# Side-chain replacements in a minibinder against acetaldehyde dehydrogenase

The target, acetaldehyde dehydrogenase: MNRDPARMNPPQASTFKMDTTPESGAGNVEPRTVEQVTATPAALELIDKLKTAHGDLMFHQSGGCCDGSAPMCFAAGEFVLGDADRLLGHIGGMPFYIGQAQYAYWKHTQLIIDVVPGRGGMFSLEGSTGFRFLTRSRLFDDAEWSILEQDGRV

The starting minibinder, 89 residues long: SREVTLEELKEVYRLIKILIKEFNLPVYNLPDEDDITLDDYQDLENSLDFIIRRYAGPKKVYDKLTDKQKELIKEAKEVKYEYFIKAKQ

Structure prediction before any mutation:
Amino acid sequence: MNRDPARMNPPQASTFKMDTTPESGAGNVEPRTVEQVTATPAALELIDKLKTAHGDLMFHQSGGCCDGSAPMCFAAGEFVLGDADRLLGHIGGMPFYIGQAQYAYWKHTQLIIDVVPGRGGMFSLEGSTGFRFLTRSRLFDDAEWSILEQDGRV
Amino acid sequence: SREVTLEELKEVYRLIKILIKEFNLPVYNLPDEDDITLDDYQDLENSLDFIIRRYAGPKKVYDKLTDKQKELIKEAKEVKYEYFIKAKQ
């Protein structure tokens, strides 16, 4: 299971007893915190700036298939979600959406929204700032993937 | 797959400008045509896809478009297919 799409299906008891010391403890007793999308400190700073300038925001992993897609930032409600769009999570407290076809490509990875200097997309709110959002990613490890499967998110 | 040319990308850019004007879209970064390079390929696809999704995704929005607007959306879908889907195959 190296860094593959997570494999968690053994009963968790097979690796540890899940009779948690209760109140302390075993990771599978505590609230789950596996995020499918997160953001770097630099991206969070830009998000906060955009919130101040534009109010509530929304994000969509938009564009072409696969690694060609990019995060886009809109004022809340400006992008109308279709039936195939799903909420992936939140960055800076703002919702981040993805289409089902793109989700199939990305689902084994945590999306990490970063920002770099450059020309953003024409319709993305950061376009006038001299910065652009981009999607970095990392594979989930086995424990993370198991949590996502248990939660029904993958 | 085939290589999309710079002139083809500039055609996409010009269609996007027509769409921006027809739909009165707010833009936050509009490059000059002369600054368009092959490196803009993915950003141009993303821009075109946004417009298509915005106006042809929801039925209630699409049904209210004028005939001219519907024809422009049809052209946008054809261009997306030709330069960004078929070309990658």
């Amino acid at each position: 299971m190296n860094r593959d799409p997570a494999r968690m299906n053994p009963p968790q008891a097979s690796t540890f007893k899940m009779d948690t010391t209760p109140e302390s403890g075993a990771g599978n007793v505590e609230p789950r915190t596996v995020e499918q999308v997160t953001a770097t400190p630099a991206a969070l700073e830009l998000i906060d700036k955009l919130k101040t300038a534009h109010g509530d925001l929304m994000f969509h992993q938009s564009g072409g298939c696969c690694d060609g897609s990019a995060p886009m930032c809109f004022a809340a409600g400006e992008f109308v979600l279709g039936d195939a769009d799903r909420l992936l999570g939140h960055i800076g407290g703002m919702p981040f959406y993805i289409g089902q076809a793109q989700y199939a490509y990305w689902k084994h990875t945590q999306l990490i929204i970063d920002v770099v200097p450059g020309r953003g997309g024409m319709f993305s709110l950061e376009g006038s700032t001299g910065f652009r959002f981009l999607t970095r990613s990392r594979l989930f490890d086995d424990a993370e993937w198991s949590i996502l499967e248990q939660d029904g998110r993958v | 797959s085939r290589e999309v040319t710079l002139e083809e990308l500039k055609e996409v850019y010009r269609l996007i400008k027509i769409l921006i004007k027809e739909f009165n879209l707010p833009v936050y970064n509009l490059p000059d045509e002369d600054d368009i390079t092959l490196d803009d390929y993915q950003d141009l696809e993303n821009s075109l896809d946004f417009i298509i999704r915005r106006y042809a995704g929801p039925k209630k929005v699409y049904d209210k478009l004028t005939d001219k607007q519907k024809e422009l959306i049809k052209e946008a879908k054809e261009v997306k297919y030709e330069y960004f889907i078929k070309a990658k195959q």

The site is mostly loops. Target residues R119 to S128 present two hydrophobic side chains, M122 and F123, which the binder surrounds with its first two helices and their connecting loop. Binder helix 2 also reaches a glycine-rich target loop around G63 and a patch containing F74, E78 and F79.

All structures and outcomes here come from computational predictions of the interface, and none is measured. Every replacement is in the binder.

## L25F

L25, in the connecting loop, rests against target F123. With phenylalanine there, the mutant ranks worse than the start and is dropped. F25 still meets F123, but binder Y28 loses contact with target G127, so the larger ring may disturb the loop.

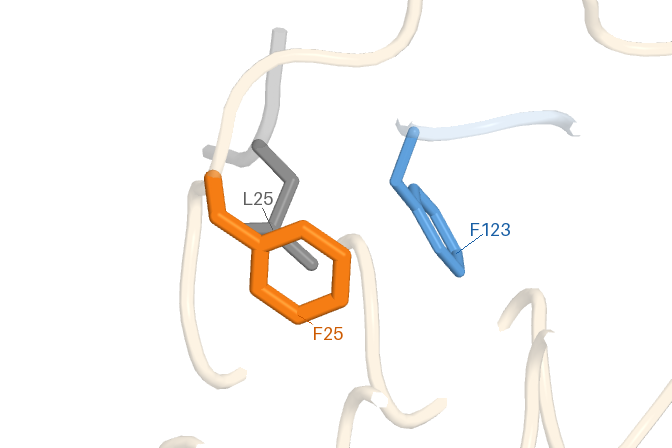
L25F beside target F123, with the old side chain gray, the new one orange and the target blue. Here and below, any dashes link polar atoms that lie close in one sampled model; the description keeps to bonds found in a majority of the models.

## D43L and S47L

Two polar residues on helix 2 become leucine: D43, which forms a salt bridge with target R132, and S47, which touches target F123. Computed binding goes down sharply, and the start remains the running best. The complex cannot be placed reliably, leaving no new contacts to interpret. Lost charge pairing or crowding near F123 could be responsible.

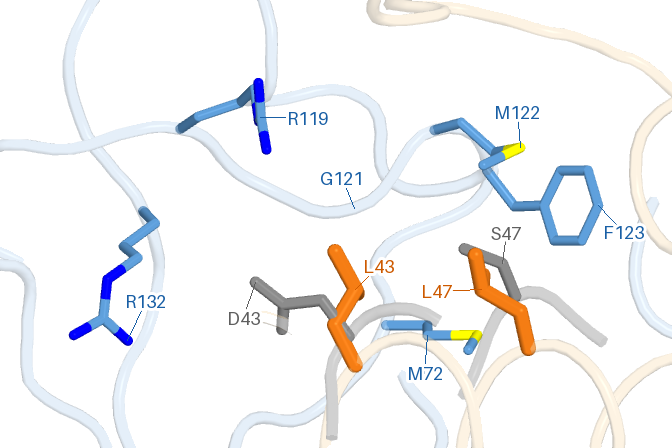
D43L and S47L with target M122, F123 and R132.

## F50Y

F50, on helix 2, lies among target F74, F79 and F123, and tyrosine adds a hydroxyl to its ring. The modelled interface improves, making this the running best. Y50 keeps those aromatic partners and reaches target M72, while binder N46 and D49 gain hydrogen bonds to the target backbone at G68 and G63. The helix probably seats a little better.

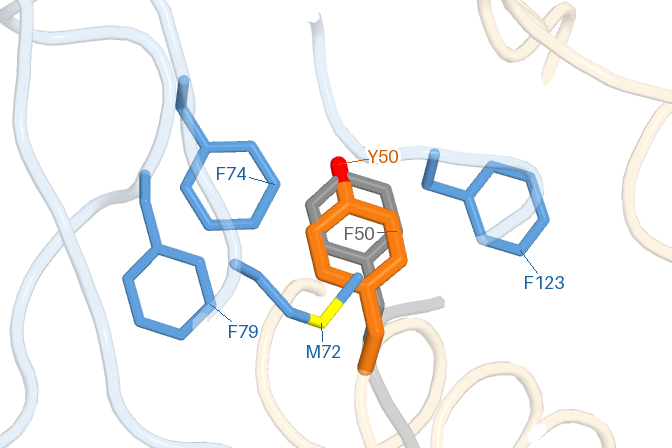
F50Y among target M72, F74, F79 and F123.

## R54K

Lysine replaces R54, a helix 2 residue now in a salt bridge with target E78. The ranking hardly moves, so arginine stays. K54 makes the same bridge, suggesting that either positive group serves.

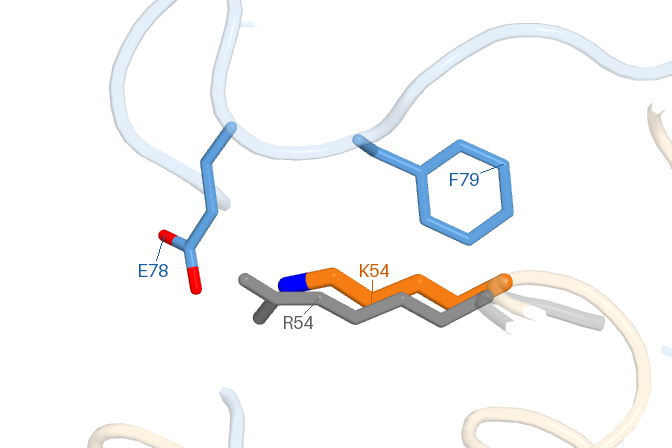
R54K near target E78 and F79.

## I51L

I51, on helix 2, leans on target F123 and becomes its isomer, leucine. Computed binding is about level, and the replacement is not kept. L51 also contacts F123, so the exact branching seems unimportant.

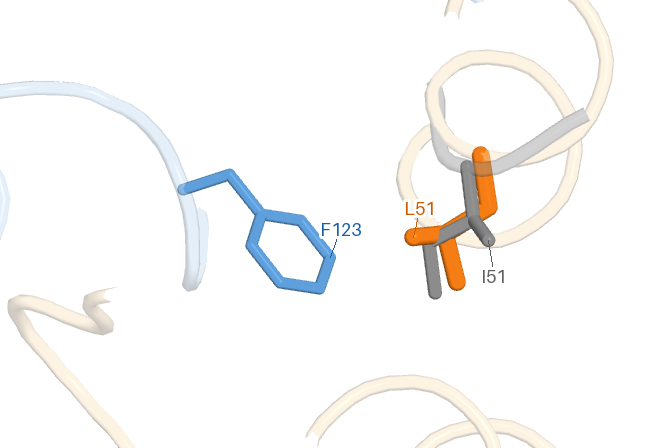
I51L next to target F123.

## Y13F and I51V

This mutant removes the hydroxyl from Y13, on helix 1 against target M122, and shortens I51 beside target F123. It ranks alongside the running best, which stands. Both new residues keep their partners, although binder L30 loses contact with M122. The two small trims appear tolerable together.

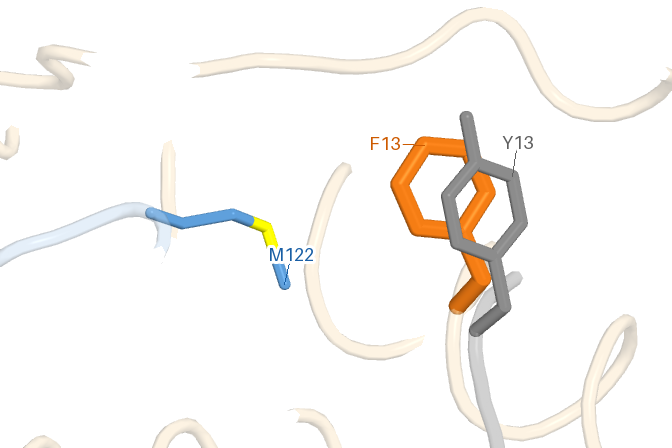
Y13F beside target M122.

## Y13N

Here Y13 exchanges its ring, which lies against target M122, for a small amide. The result is a predicted gain, and Y13N joins F50Y in the running best. N13 only grazes M122. Elsewhere, binder D43 trades its bridge to target R132 for contact with G121, binder N46 reaches target M72, and the backbone of binder D35 hydrogen-bonds to target R119. Removing the ring, which phenylalanine retained, may let the target loop settle differently.

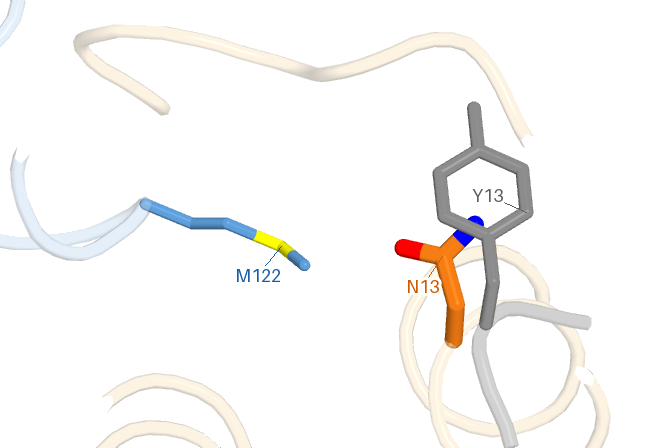
Y13N with target M122.

## L25F and Y50R

L25, touching target F123, becomes phenylalanine, while Y50, among target F74, F79 and F123, becomes arginine. The pair scores far below the running best and is discarded. Both positions keep those neighbours, and R50 hydrogen-bonds to the backbone of target E78. However, binder R54 loses its bridge to E78, and binder Y28 its backbone bond to target S128. A charge may suit this patch poorly, but L25F was already unfavorable alone, so arginine's share is uncertain.

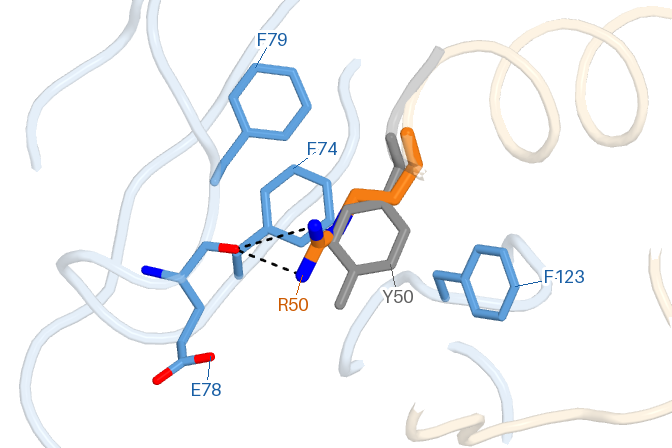
Y50R among target F74, E78, F79 and F123.

## N29L and I51F

Loop residue N29 touches target R119 and G127 and hydrogen-bonds to the backbone of G120. It becomes leucine, while I51, against target F123, becomes phenylalanine. The modelled interface deteriorates badly, and neither is retained. L29 still touches R119 and G127, but its side chain cannot hydrogen-bond, and F51 stays on F123. Binder Y28 also loses contact with target S124 and G127. The missing amide, the added bulk or both could explain the loss.

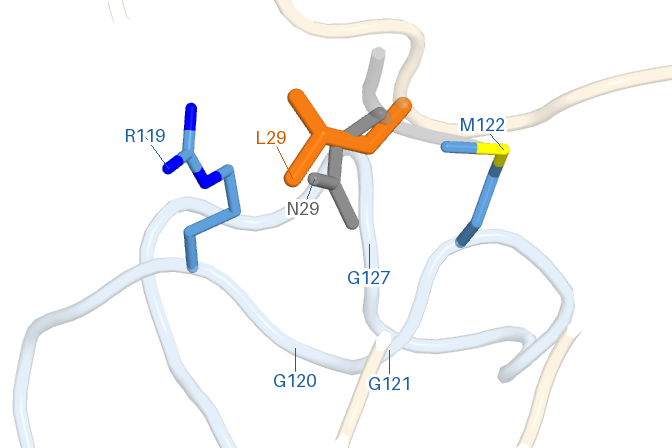
N29L against target R119 to M122 and G127.

## R54K and K80Y

R54, paired with target E78, again becomes lysine, now alongside tyrosine in place of K80, a helix 4 residue without any consistent target contact. Computed binding goes up, and both replacements enter the running best. K54 keeps the bridge, and binder Y50 now touches and hydrogen-bonds to E78. Y80 finds no lasting partner on the target, so contacts do not explain its role. R54K alone was neutral in an earlier background, and the credit belongs to the pair.

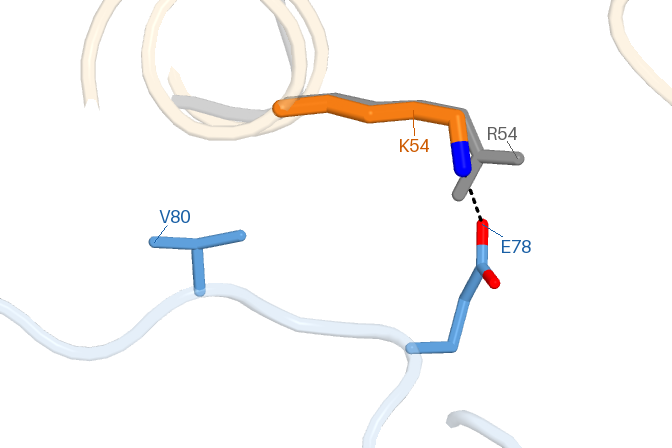
R54K with target E78 and V80.

## P26V

Valine replaces P26, a loop residue that only brushes target F123. A large predicted loss follows, so proline stays. V26 has marginal contact with target C65 and C66, and binder N29 loses its backbone bond to target M122 and its contact with G127. Proline restricts backbone rotation and probably holds this loop in shape.

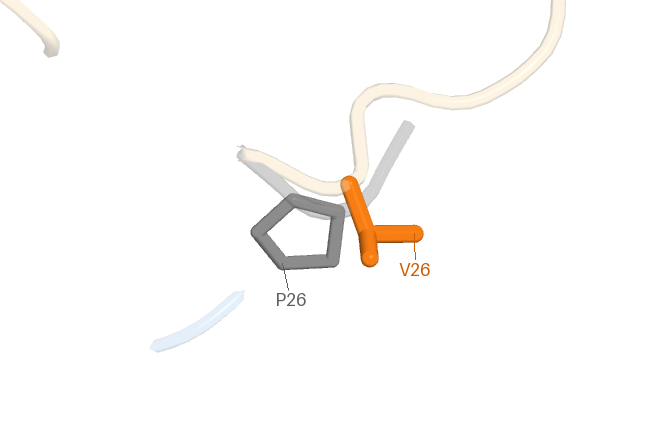
P26V, with the old binder superimposed on the new pose and no target residue near enough to draw.

## Q42E

Q42, on helix 2, sits against target G64 and S69, and glutamate gives it a negative charge. The mutant ranks about the same and is set aside. E42 keeps both contacts and adds hydrogen bonds to target S69 and the backbone of A70. The cost of stripping water from a carboxylate may offset them.

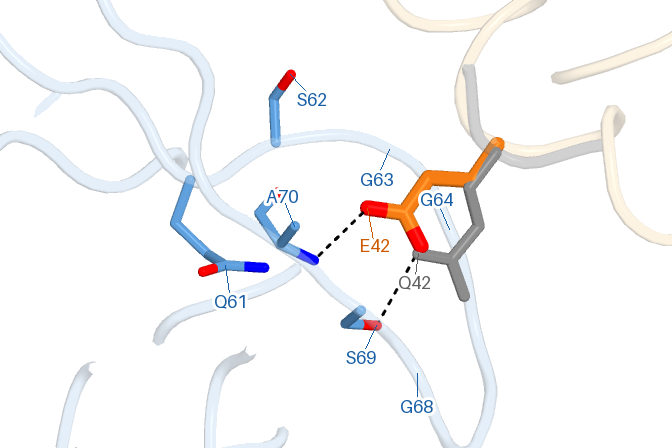
Q42E beside the target loop containing G64, S69 and A70.

## Y28V

Loop residue Y28 lies along target F123, S124, L125 and G127, with backbone hydrogen bonds to M122 and S128. Replacing it with valine leaves computed binding essentially unchanged, and tyrosine is retained. V28 preserves the packing and the M122 bond, though it merely touches S128, while binder N29 gains a bond to the backbone of target G127. The aromatic ring appears dispensable.

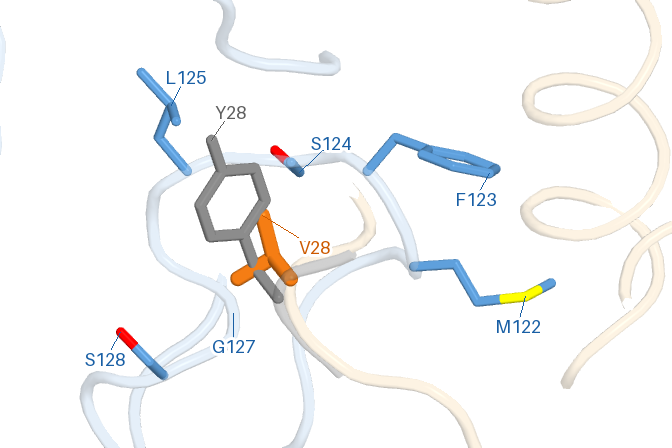
Y28V along target M122 to L125, G127 and S128.

## N29E

Glutamate replaces N29, which touches target R119 and G127 and hydrogen-bonds to the backbone at G120 and M122. This mutant ranks far worse and is dropped. The binder shifts on the target, leaving E29 with only a glancing contact to M122. Like leucine, glutamate lacks a side-chain hydrogen-bond donor, which suggests that asparagine's amide helps position the loop.

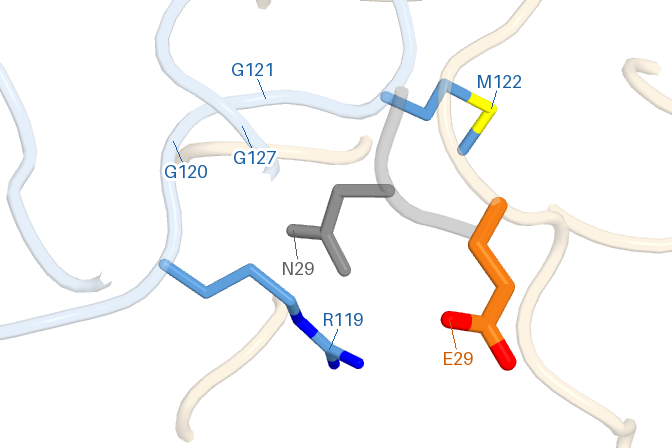
N29E with target R119 to M122 and G127.

## D43S

D43, on helix 2, now touches target G121 and hydrogen-bonds to the backbone of M122. Shortening it to serine makes the modelled interface deteriorate markedly, so aspartate remains. S43 scarcely reaches target G120 to M122, and binder Y50 loses its hold on target E78. Serine is probably too short to stand in for the carboxylate, which the earlier leucine also lacked.

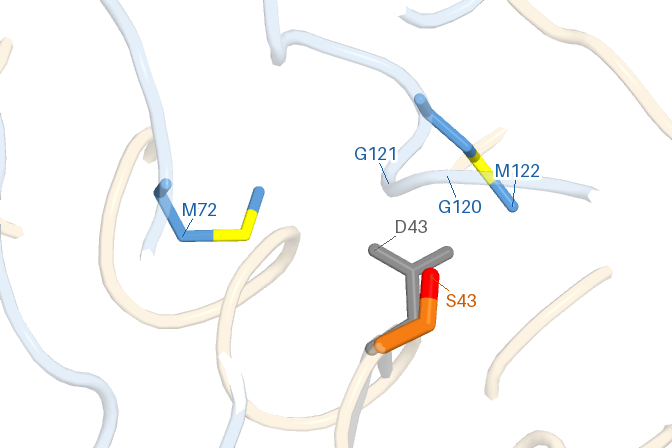
D43S near target M72, G120, G121 and M122.

## The design with Y13N, F50Y, R54K and K80Y

The overall best carries these four replacements, ranks far better than the start and has a confidently predicted interface.

Its sequence: SREVTLEELKEVNRLIKILIKEFNLPVYNLPDEDDITLDDYQDLENSLDYIIRKYAGPKKVYDKLTDKQKELIKEAKEVYYEYFIKAKQ

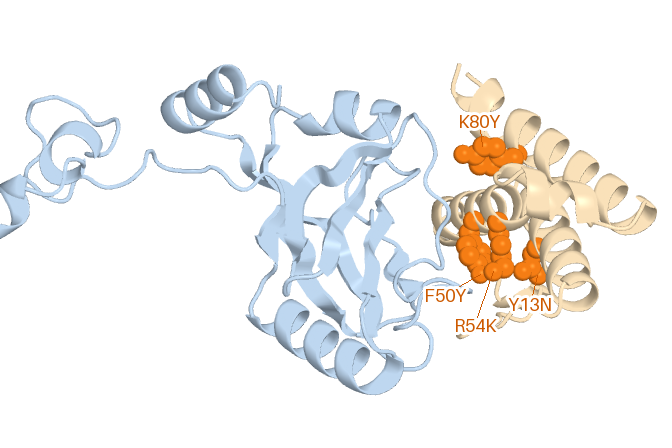
The final complex, with the target pale blue, the binder pale orange and side chains that differ from the start as orange spheres.

The predictions favor a binder that encloses target F123 with I16, I20, L25, V27 and I51 while hydrogen-bonding to the neighbouring target backbone. Those bonds call for asparagine at binder position 29 and aspartate at 43, with P26 probably shaping the loop. Tyrosine is preferred at binder position 50, facing the target's aromatic patch, and small, polar asparagine at 13 outranks a ring. Either lysine or arginine at 54 can pair with target E78, while Y80 has support only in combination with K54.

Binder positions 28, 42 and 51 have some latitude, accepting valine, glutamate and similar aliphatic residues respectively. The predictions argue against phenylalanine at 25, valine at 26, glutamate at 29 and serine at 43. Leucine at 29, 43 or 47, arginine at 50 and phenylalanine at 51 also look best avoided, though that evidence comes only from paired replacements.